User: A methionine on a helix, next to an arginine, marks this site on a CHAP domain-containing protein from a Flavobacteriales bacterium.

The target: MAWSATDAVKHAEDNAFATSQKKCAGYVKKALVAGGLAAIDCVHARSCGGGLEAQGFTMVMDQNTDTGTYEKGDVVVIESFADPDGEGKLKGSASGHMAIWNGSIWISDFKQSKDVYPGAGYRMAKPAYKVYRNSGK

The starting nanobody: EVQLVESGGGVVQPGGSLRLSCAASGSIFSLYYLAWYRQAPGKQRELVALITIRGKTHSADSVKGRFTISRVNAKDTVYLQMNSLRPEDTALYYCYMLRVLGTDDEDYWGQGTLVTVSS

Structure prediction before any mutation:
């Protein structure tokens, strides 16, 4: 079966929580499988870019070229970063982050209502990210 | 309308000092984390220093010991004292403020003030 962004997004929408469950990579990977892809072989979100590429995704934007205009089924991969406040009140992430674009918002293990960055630690640190797209059907 | 206006940038020789200011309006300033970022030509914008709601500070390793962030809530103003300036500190410096609300955080940027360090 070929890639279906619609099926992937549907799965992500149906399974997202109101708030983070700290399981973003696992949830996005399951959505990709629901979209017809093989499971990608990566443990941490930050290391999943190669697995996306193996499944037909290509990088189309990064944090410097991002126009804010995405296509349904786009996947963002955000790098790891240390606590920007050095004391954990603004949390860093060793795993980074992944989310899928549903046409309106980014969805990981929860629906992100503001932007590509899922929380305050990300917004303060602004770690690098790449947006991947699969132009298959 | 929330506005942030930076000032204090300029041209300075290596080893010199500058003090940047950022005046905020249209918000309850005391509710925000404050930060300074910088962006050199052709490079990513990077966090330089932040100060928490309670006044604790954190600085990037590249500026630690040389730059000091501070805030005066009564003046709605955050400062960056930059000492021992080096040519690699040349950049556009941005004020940023962040209110942590969860998924609907509020954040705002200033327009930037240019710092040039050259002989």
């Amino acid at each position: 079966m070929a890639w279906s962004a619609t099926d992937a997004v549907k799965h992500a929408e149906d399974n997202a929580f109101a708030t983070s469950q700290k399981k973003c990579a696992g949830y996005v990977k399951k959505a990709l499988v629901a979209g017809g892809l093989a499971a990608i072989d990566c443990v941490h979100a930050r290391s999943c870019g190669g697995g996306l590429e193996a499944q037909g995704f290509t990088m189309v934007m990064d944090q410097n070229t991002d126009t804010g205009t995405y296509e349904k089924g786009d996947v963002v991969v955000i790098e790891s970063f240390a606590d920007p406040d050095g004391e954990g009140k603004l949390k860093g992430s060793a795993s980074g982050h992944m989310a899928i674009w549903n046409g309106s918002i980014w969805i990981s293990d929860f629906k992100q209502s503001k932007d590509v960055y899922p929380g305050a630690g990300y917004r303060m640190a602004k770690p690098a990210y790449k947006v991947y797209r699969n132009s298959g059907k | 309308e929330v506005q942030l206006v930076e000032s204090g940038g300029g041209v300075v020789q290596p080893g010199g000092s500058l003090r940047l200011s950022c005046a905020a309006s249209g918000s309850i300033f005391s509710l925000y984390y404050l930060a300074w970022y910088r962006q050199a030509p052709g490079k990513q914008r990077e966090l330089v220093a932040l100060i928490t709601i309670r006044g604790k500070t954190h600085s990037a390793d590249s500026v630690k010991g040389r730059f000091t962030i501070s805030r005066v809530n009564a003046k709605d103003t955050v400062y960056l004292q930059m000492n021992s300036l080096r040519p690699e500190d040349t950049a556009l410096y941005y004020c940023y403020m962040l209110r942590v609300l969860g998924t609907d955080d509020e954040d705002y940027w200033g327009q930037g003030t240019l710092v040039t360090v050259s002989s």

How do they meet?

Expert: Nanobody residues including Y37, L47, L50 and L98 surround that methionine, target M124. CDR2 lies against the target's acidic loop around D85, and CDR3 reaches target K114 and R123. Numbering is sequential along each chain. All structures and binding changes here are computed, not measured.

User: What's the predicted binding outcome of H58→T + L98→M + D104→N in the nanobody?

Expert: An improvement, so this becomes the baseline. H58 rested on target D85 and G86; the smaller T58 hydrogen-bonds to the backbone of target P84, and binder Y33 gains a hydrogen bond to target D85. M98 keeps leucine's contacts with target A120 and M124 but not R123, while N104 gives up a bond to target S113. The new bonds may explain the gain, though no substitution is isolated.

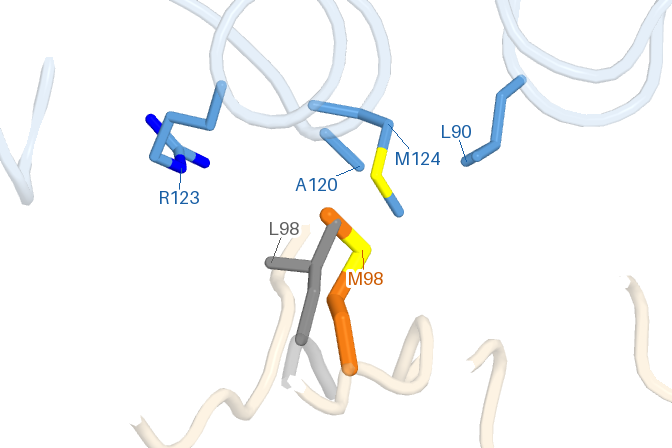
L98→M, with the old side chain gray, the new one orange, and target L90, A120, R123 and M124 blue. Each close-up shows one of several predicted models, with close polar atoms joined by dashes; some don't hold up in repeat predictions, and the text doesn't count them.

User: Is Y33→S + T52→S + N104→R + D105→G tolerated without loss of affinity?

Expert: No, predicted affinity falls sharply, and the variant has no reliable pose. Serine is probably too short to replace Y33 against target D85 and L90, and glycine cannot make D105's salt bridges to target K114 and R123.

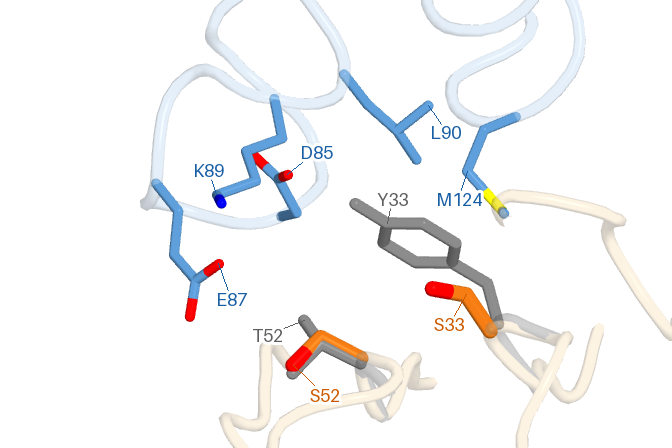
Y33→S + T52→S, overlaid on the baseline pose near target D85, E87 and L90.

User: Claim: I28→D + T58→H + M98→L + N104→D binds about as well as the baseline. True or false?

Expert: False; it is predicted to bind worse. This round reverses the accepted substitutions and changes position 28, which makes no lasting contact. H58 bonds to the target backbone at D85 instead of P84, and D104 regains target S113, but binder Y33 loses its bond to target D85. The baseline stays.

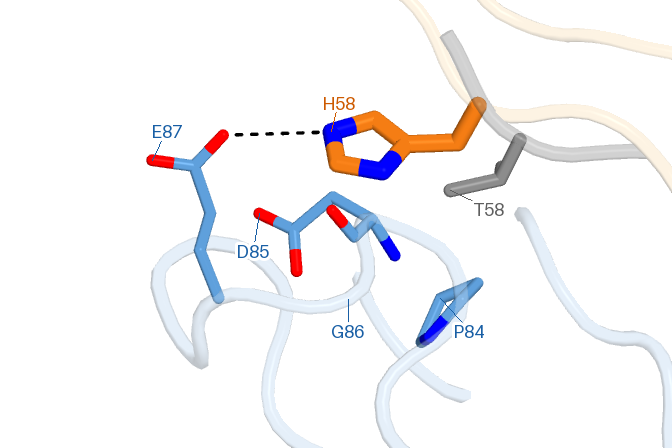
T58→H beside target P84, D85 and G86.

User: Should I expect K56→R + D105→E to leave binding intact, or change it?

Expert: Expect a change for the better, and both join the baseline. In CDR2, R56 lies along target G86 and E87 and bonds to the backbone, as lysine did. In CDR3, the longer E105 keeps both salt bridges but loses a backbone hydrogen bond to target K114. Both charges are preserved, and the contacts don't explain the gain.

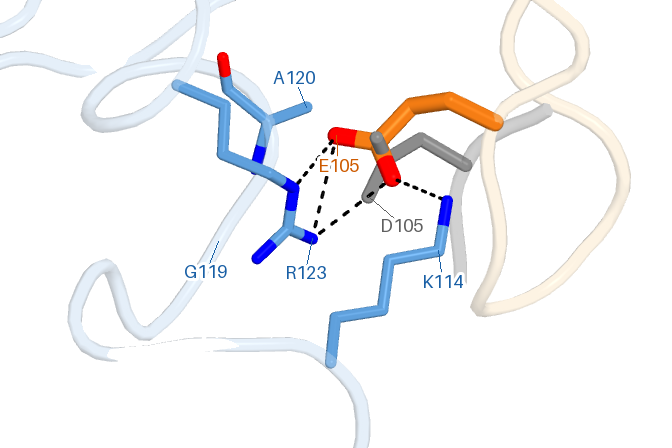
D105→E among target K114, A120 and R123.

User: Judge T52→Y + V100→F + N104→D + E105→V: does binding drop?

Expert: Yes, predicted binding drops steeply, with no trustworthy placement. Valine cannot pair with target K114 and R123 as E105 does. The new rings might also crowd the interface, where T52 meets target D85 and V100 grazes target L90 and A120.

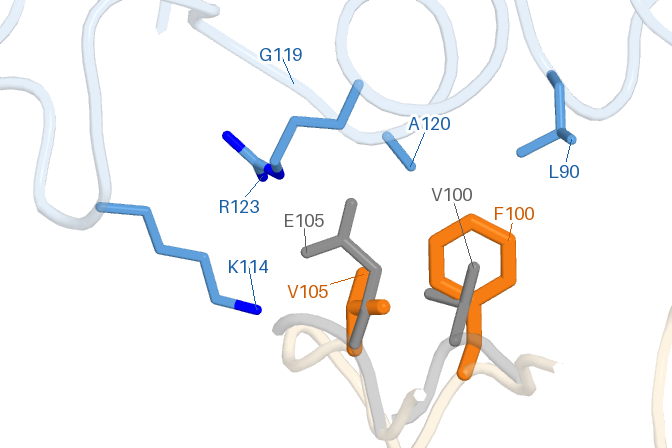
E105→V + V100→F, overlaid on the baseline pose near target L90, K114, A120 and R123.

User: Is the interaction likely to be reinforced by A35→I + T52→P + V100→I + N104→S?

Expert: No, it is predicted to be badly undermined. The isoleucines turn glancing contacts into packing, I35 on target M124 and I100 on target L90 and A120. However, P52 loses threonine's contact with target D85, and binder R56, Y96 and M98 lose theirs with target E87, M124 and L90 respectively. Added bulk may displace neighbours, or proline may distort CDR2.

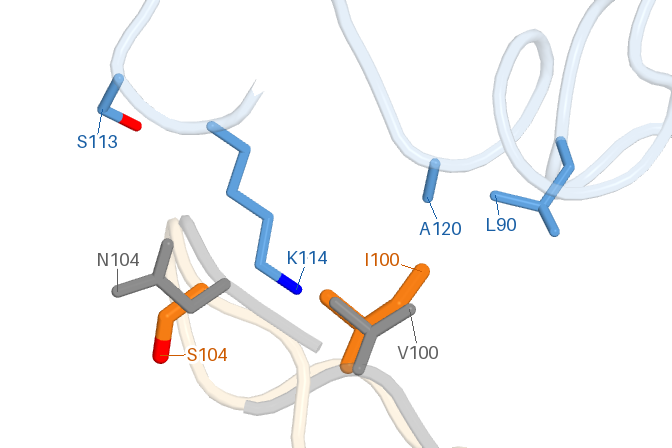
V100→I + N104→S with target L90, S113, K114 and A120.

User: What's the binding outcome of Y33→H + T52→L + R54→M + E105→S?

Expert: A large predicted reduction, with the pose unresolved. Replacing R54 removes a positive charge near target K89, which might seem helpful. But serine forfeits E105's salt bridges, and histidine may not reach target D85 as Y33 does.

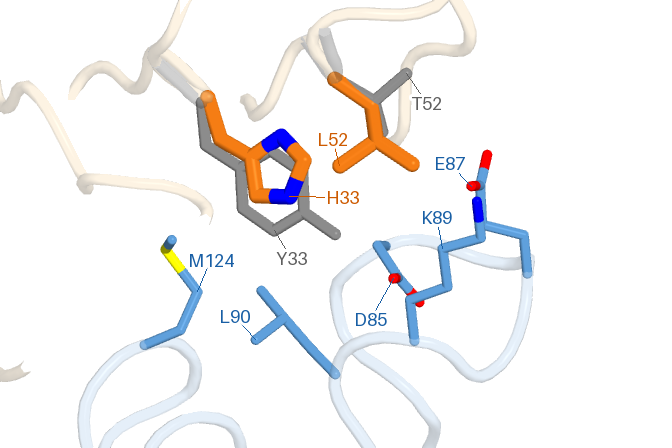
Y33→H + T52→L, overlaid on the baseline pose near target D85, K89 and L90.

User: Is Y33→H + M98→F tolerated without loss of affinity?

Expert: No, much of the predicted affinity is lost, and no dependable pose emerges. Y33 and M98 both lean on target L90 in the baseline. A smaller polar ring and a rigid phenyl ring may fit that leucine poorly, though either substitution could be responsible.

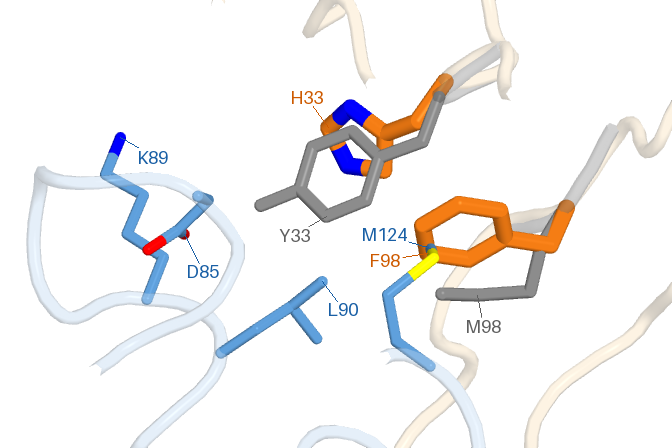
Y33→H + M98→F, overlaid on the baseline pose near target D85, L90 and M124.

User: Claim: Y33→M + T58→L and the baseline bind about equally. True or false?

Expert: False; modelled binding is worse. M33 touches target L90 and M124, and L58 still meets target D85, but neither has a hydroxyl. The bonds from Y33 to target D85 and from T58 to target P84 disappear, suggesting that nonpolar packing alone serves this loop less well.

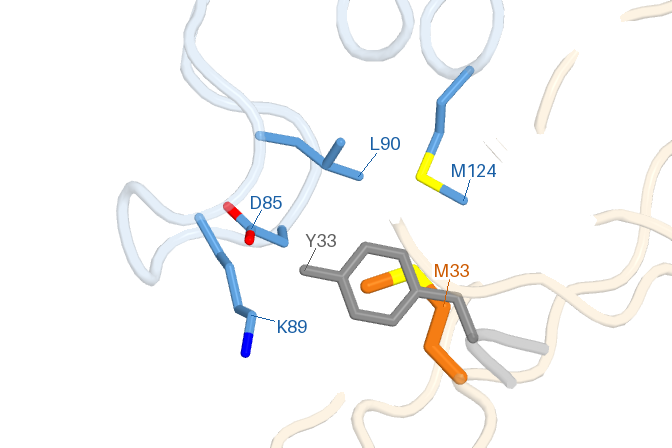
Y33→M beside target D85, L90 and M124.

User: Should I expect Y33→I + T52→N + E105→D to leave binding intact?

Expert: Expect a change, much for the worse. I33 keeps target L90 but cannot bond to target D85, N52 trades that aspartate for a hydrogen bond to target E87, and the pose moves. D105 retains both salt bridges, so suspicion falls mainly on the other two substitutions.

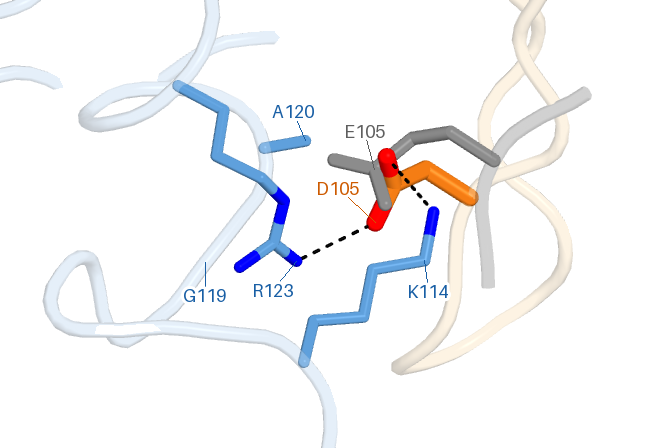
E105→D among target K114, A120 and R123.

User: Judge Y33→R + T52→I + N104→F: does binding drop?

Expert: Yes, the predicted drop is large. R33 replaces tyrosine's hydrogen bond with a salt bridge to target D85, I52 meets target D85 and E87, and F104 finds no stable partner. Meanwhile, binder Y37, R56 and T58 each lose packing, which the new charge pair apparently cannot repay.

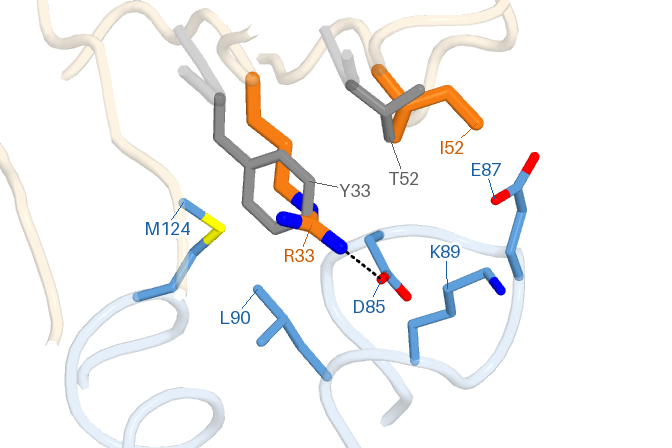
Y33→R + T52→I beside target D85, E87 and L90.

User: Is the interaction likely to be reinforced by Y33→D + T52→I + R56→D + V100→I?

Expert: No, it is predicted to weaken greatly, and the placement is uncertain. Y33 bonds to target D85 and R56 lies against target E87, so aspartates at these positions would probably be repelled.

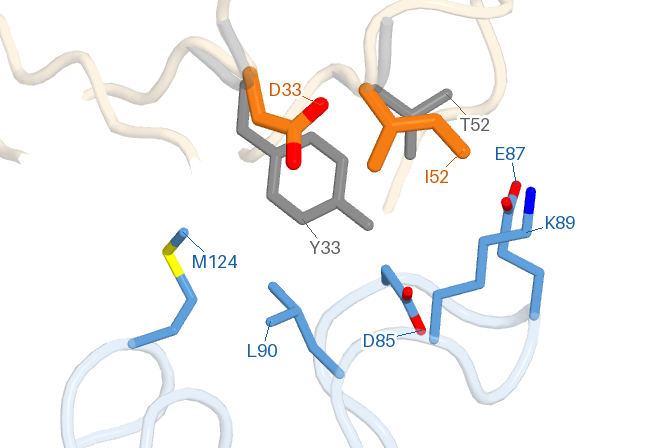
Y33→D + T52→I, overlaid on the baseline pose near target D85, E87 and L90.

User: What's the binding outcome of R56→K + M98→R + N104→D + E105→L?

Expert: A severe computed reduction, without a credible pose. K56 and D104 were both accommodated in the starting design. The likelier problems are R98, which puts a charge by nonpolar target L90, and L105, which cannot form glutamate's salt bridges.

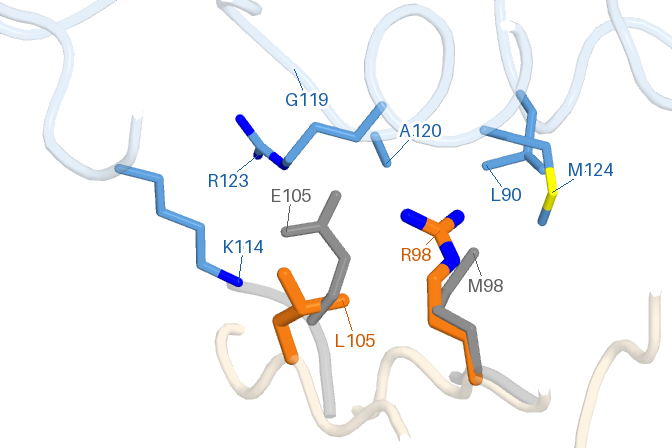
E105→L + M98→R, overlaid on the baseline pose near target L90, K114, R123 and M124.

User: Is Y33→H + R56→N + T58→D tolerated without loss of affinity?

Expert: No, predicted affinity is far lower, and the pose is unsettled. This round replaces the hydrogen-bond partners of target D85, G86 and P84 together. It also removes a positive charge and adds a negative one beside the acidic loop, probably a poor match.

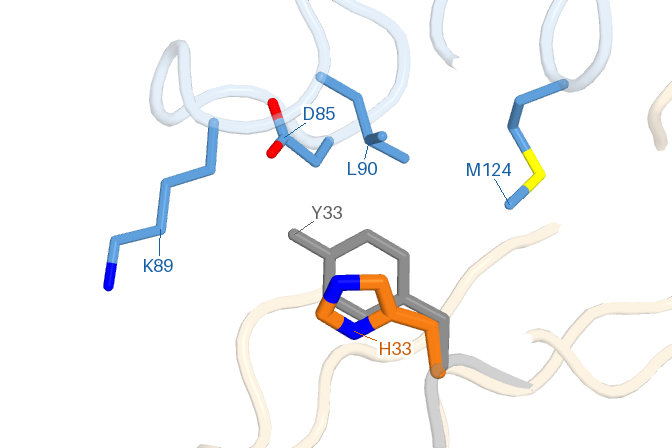
Y33→H, overlaid on the baseline pose near target D85 and L90.

User: Claim: L31→S + L101→V + N104→S + D107→G and the baseline bind about equally. True or false?

Expert: False; the variant is predicted to bind better and becomes the baseline. N104 only brushed target K114, the other three had no lasting contact, and none of the replacements gains one. Binder E105 even loses its salt bridge to target K114, so the contacts leave this gain unexplained.

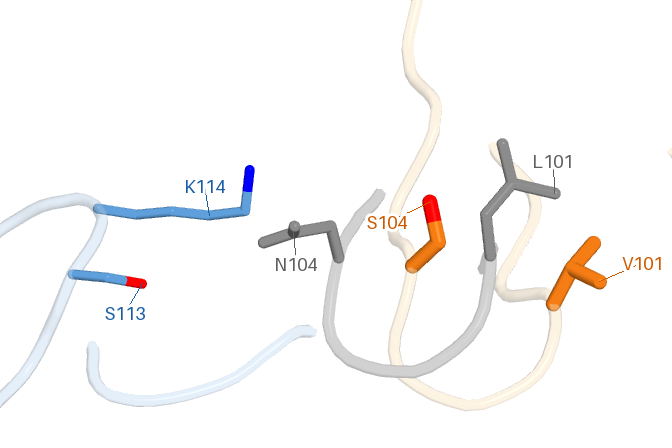
N104→S + L101→V with target S113 and K114.

User: Which design comes out best overall?

Expert: That baseline, predicted to bind far better than the start, with a confidently modelled interface. It carries L31→S + K56→R + H58→T + L98→M + L101→V + D104→S + D105→E + D107→G.

Its sequence: EVQLVESGGGVVQPGGSLRLSCAASGSIFSSYYLAWYRQAPGKQRELVALITIRGRTTSADSVKGRFTISRVNAKDTVYLQMNSLRPEDTALYYCYMMRVVGTSEEGYWGQGTLVTVSS

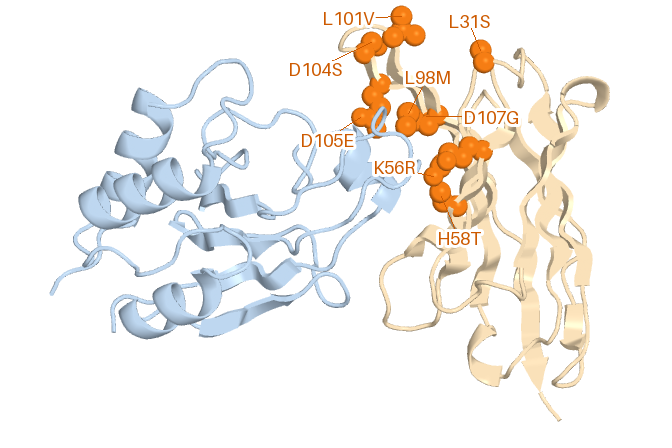
The final complex, with the target pale blue, the binder pale orange and side chains that differ from the start as orange spheres.

User: What does this target want from a binder?

Expert: The predictions favor nonpolar and aromatic side chains around target M124, supplied by binder Y37, L47, L50, Y96 and M98, with framework Q44 and W109 against target K126. Along the acidic loop, they favor tyrosine at 33, which both bonds to target D85 and covers target L90, plus arginine at 56 and threonine at 58 to hold the target's backbone. An acid at 105 pairs with target R123.

They disfavor acids facing that loop, losing the charge at 105, and phenylalanine or arginine at 98. Every variant replacing binder Y33 or T52, or enlarging V100, also fares worse. Because the substitutions always come in groups, these preferences for individual positions remain inferences.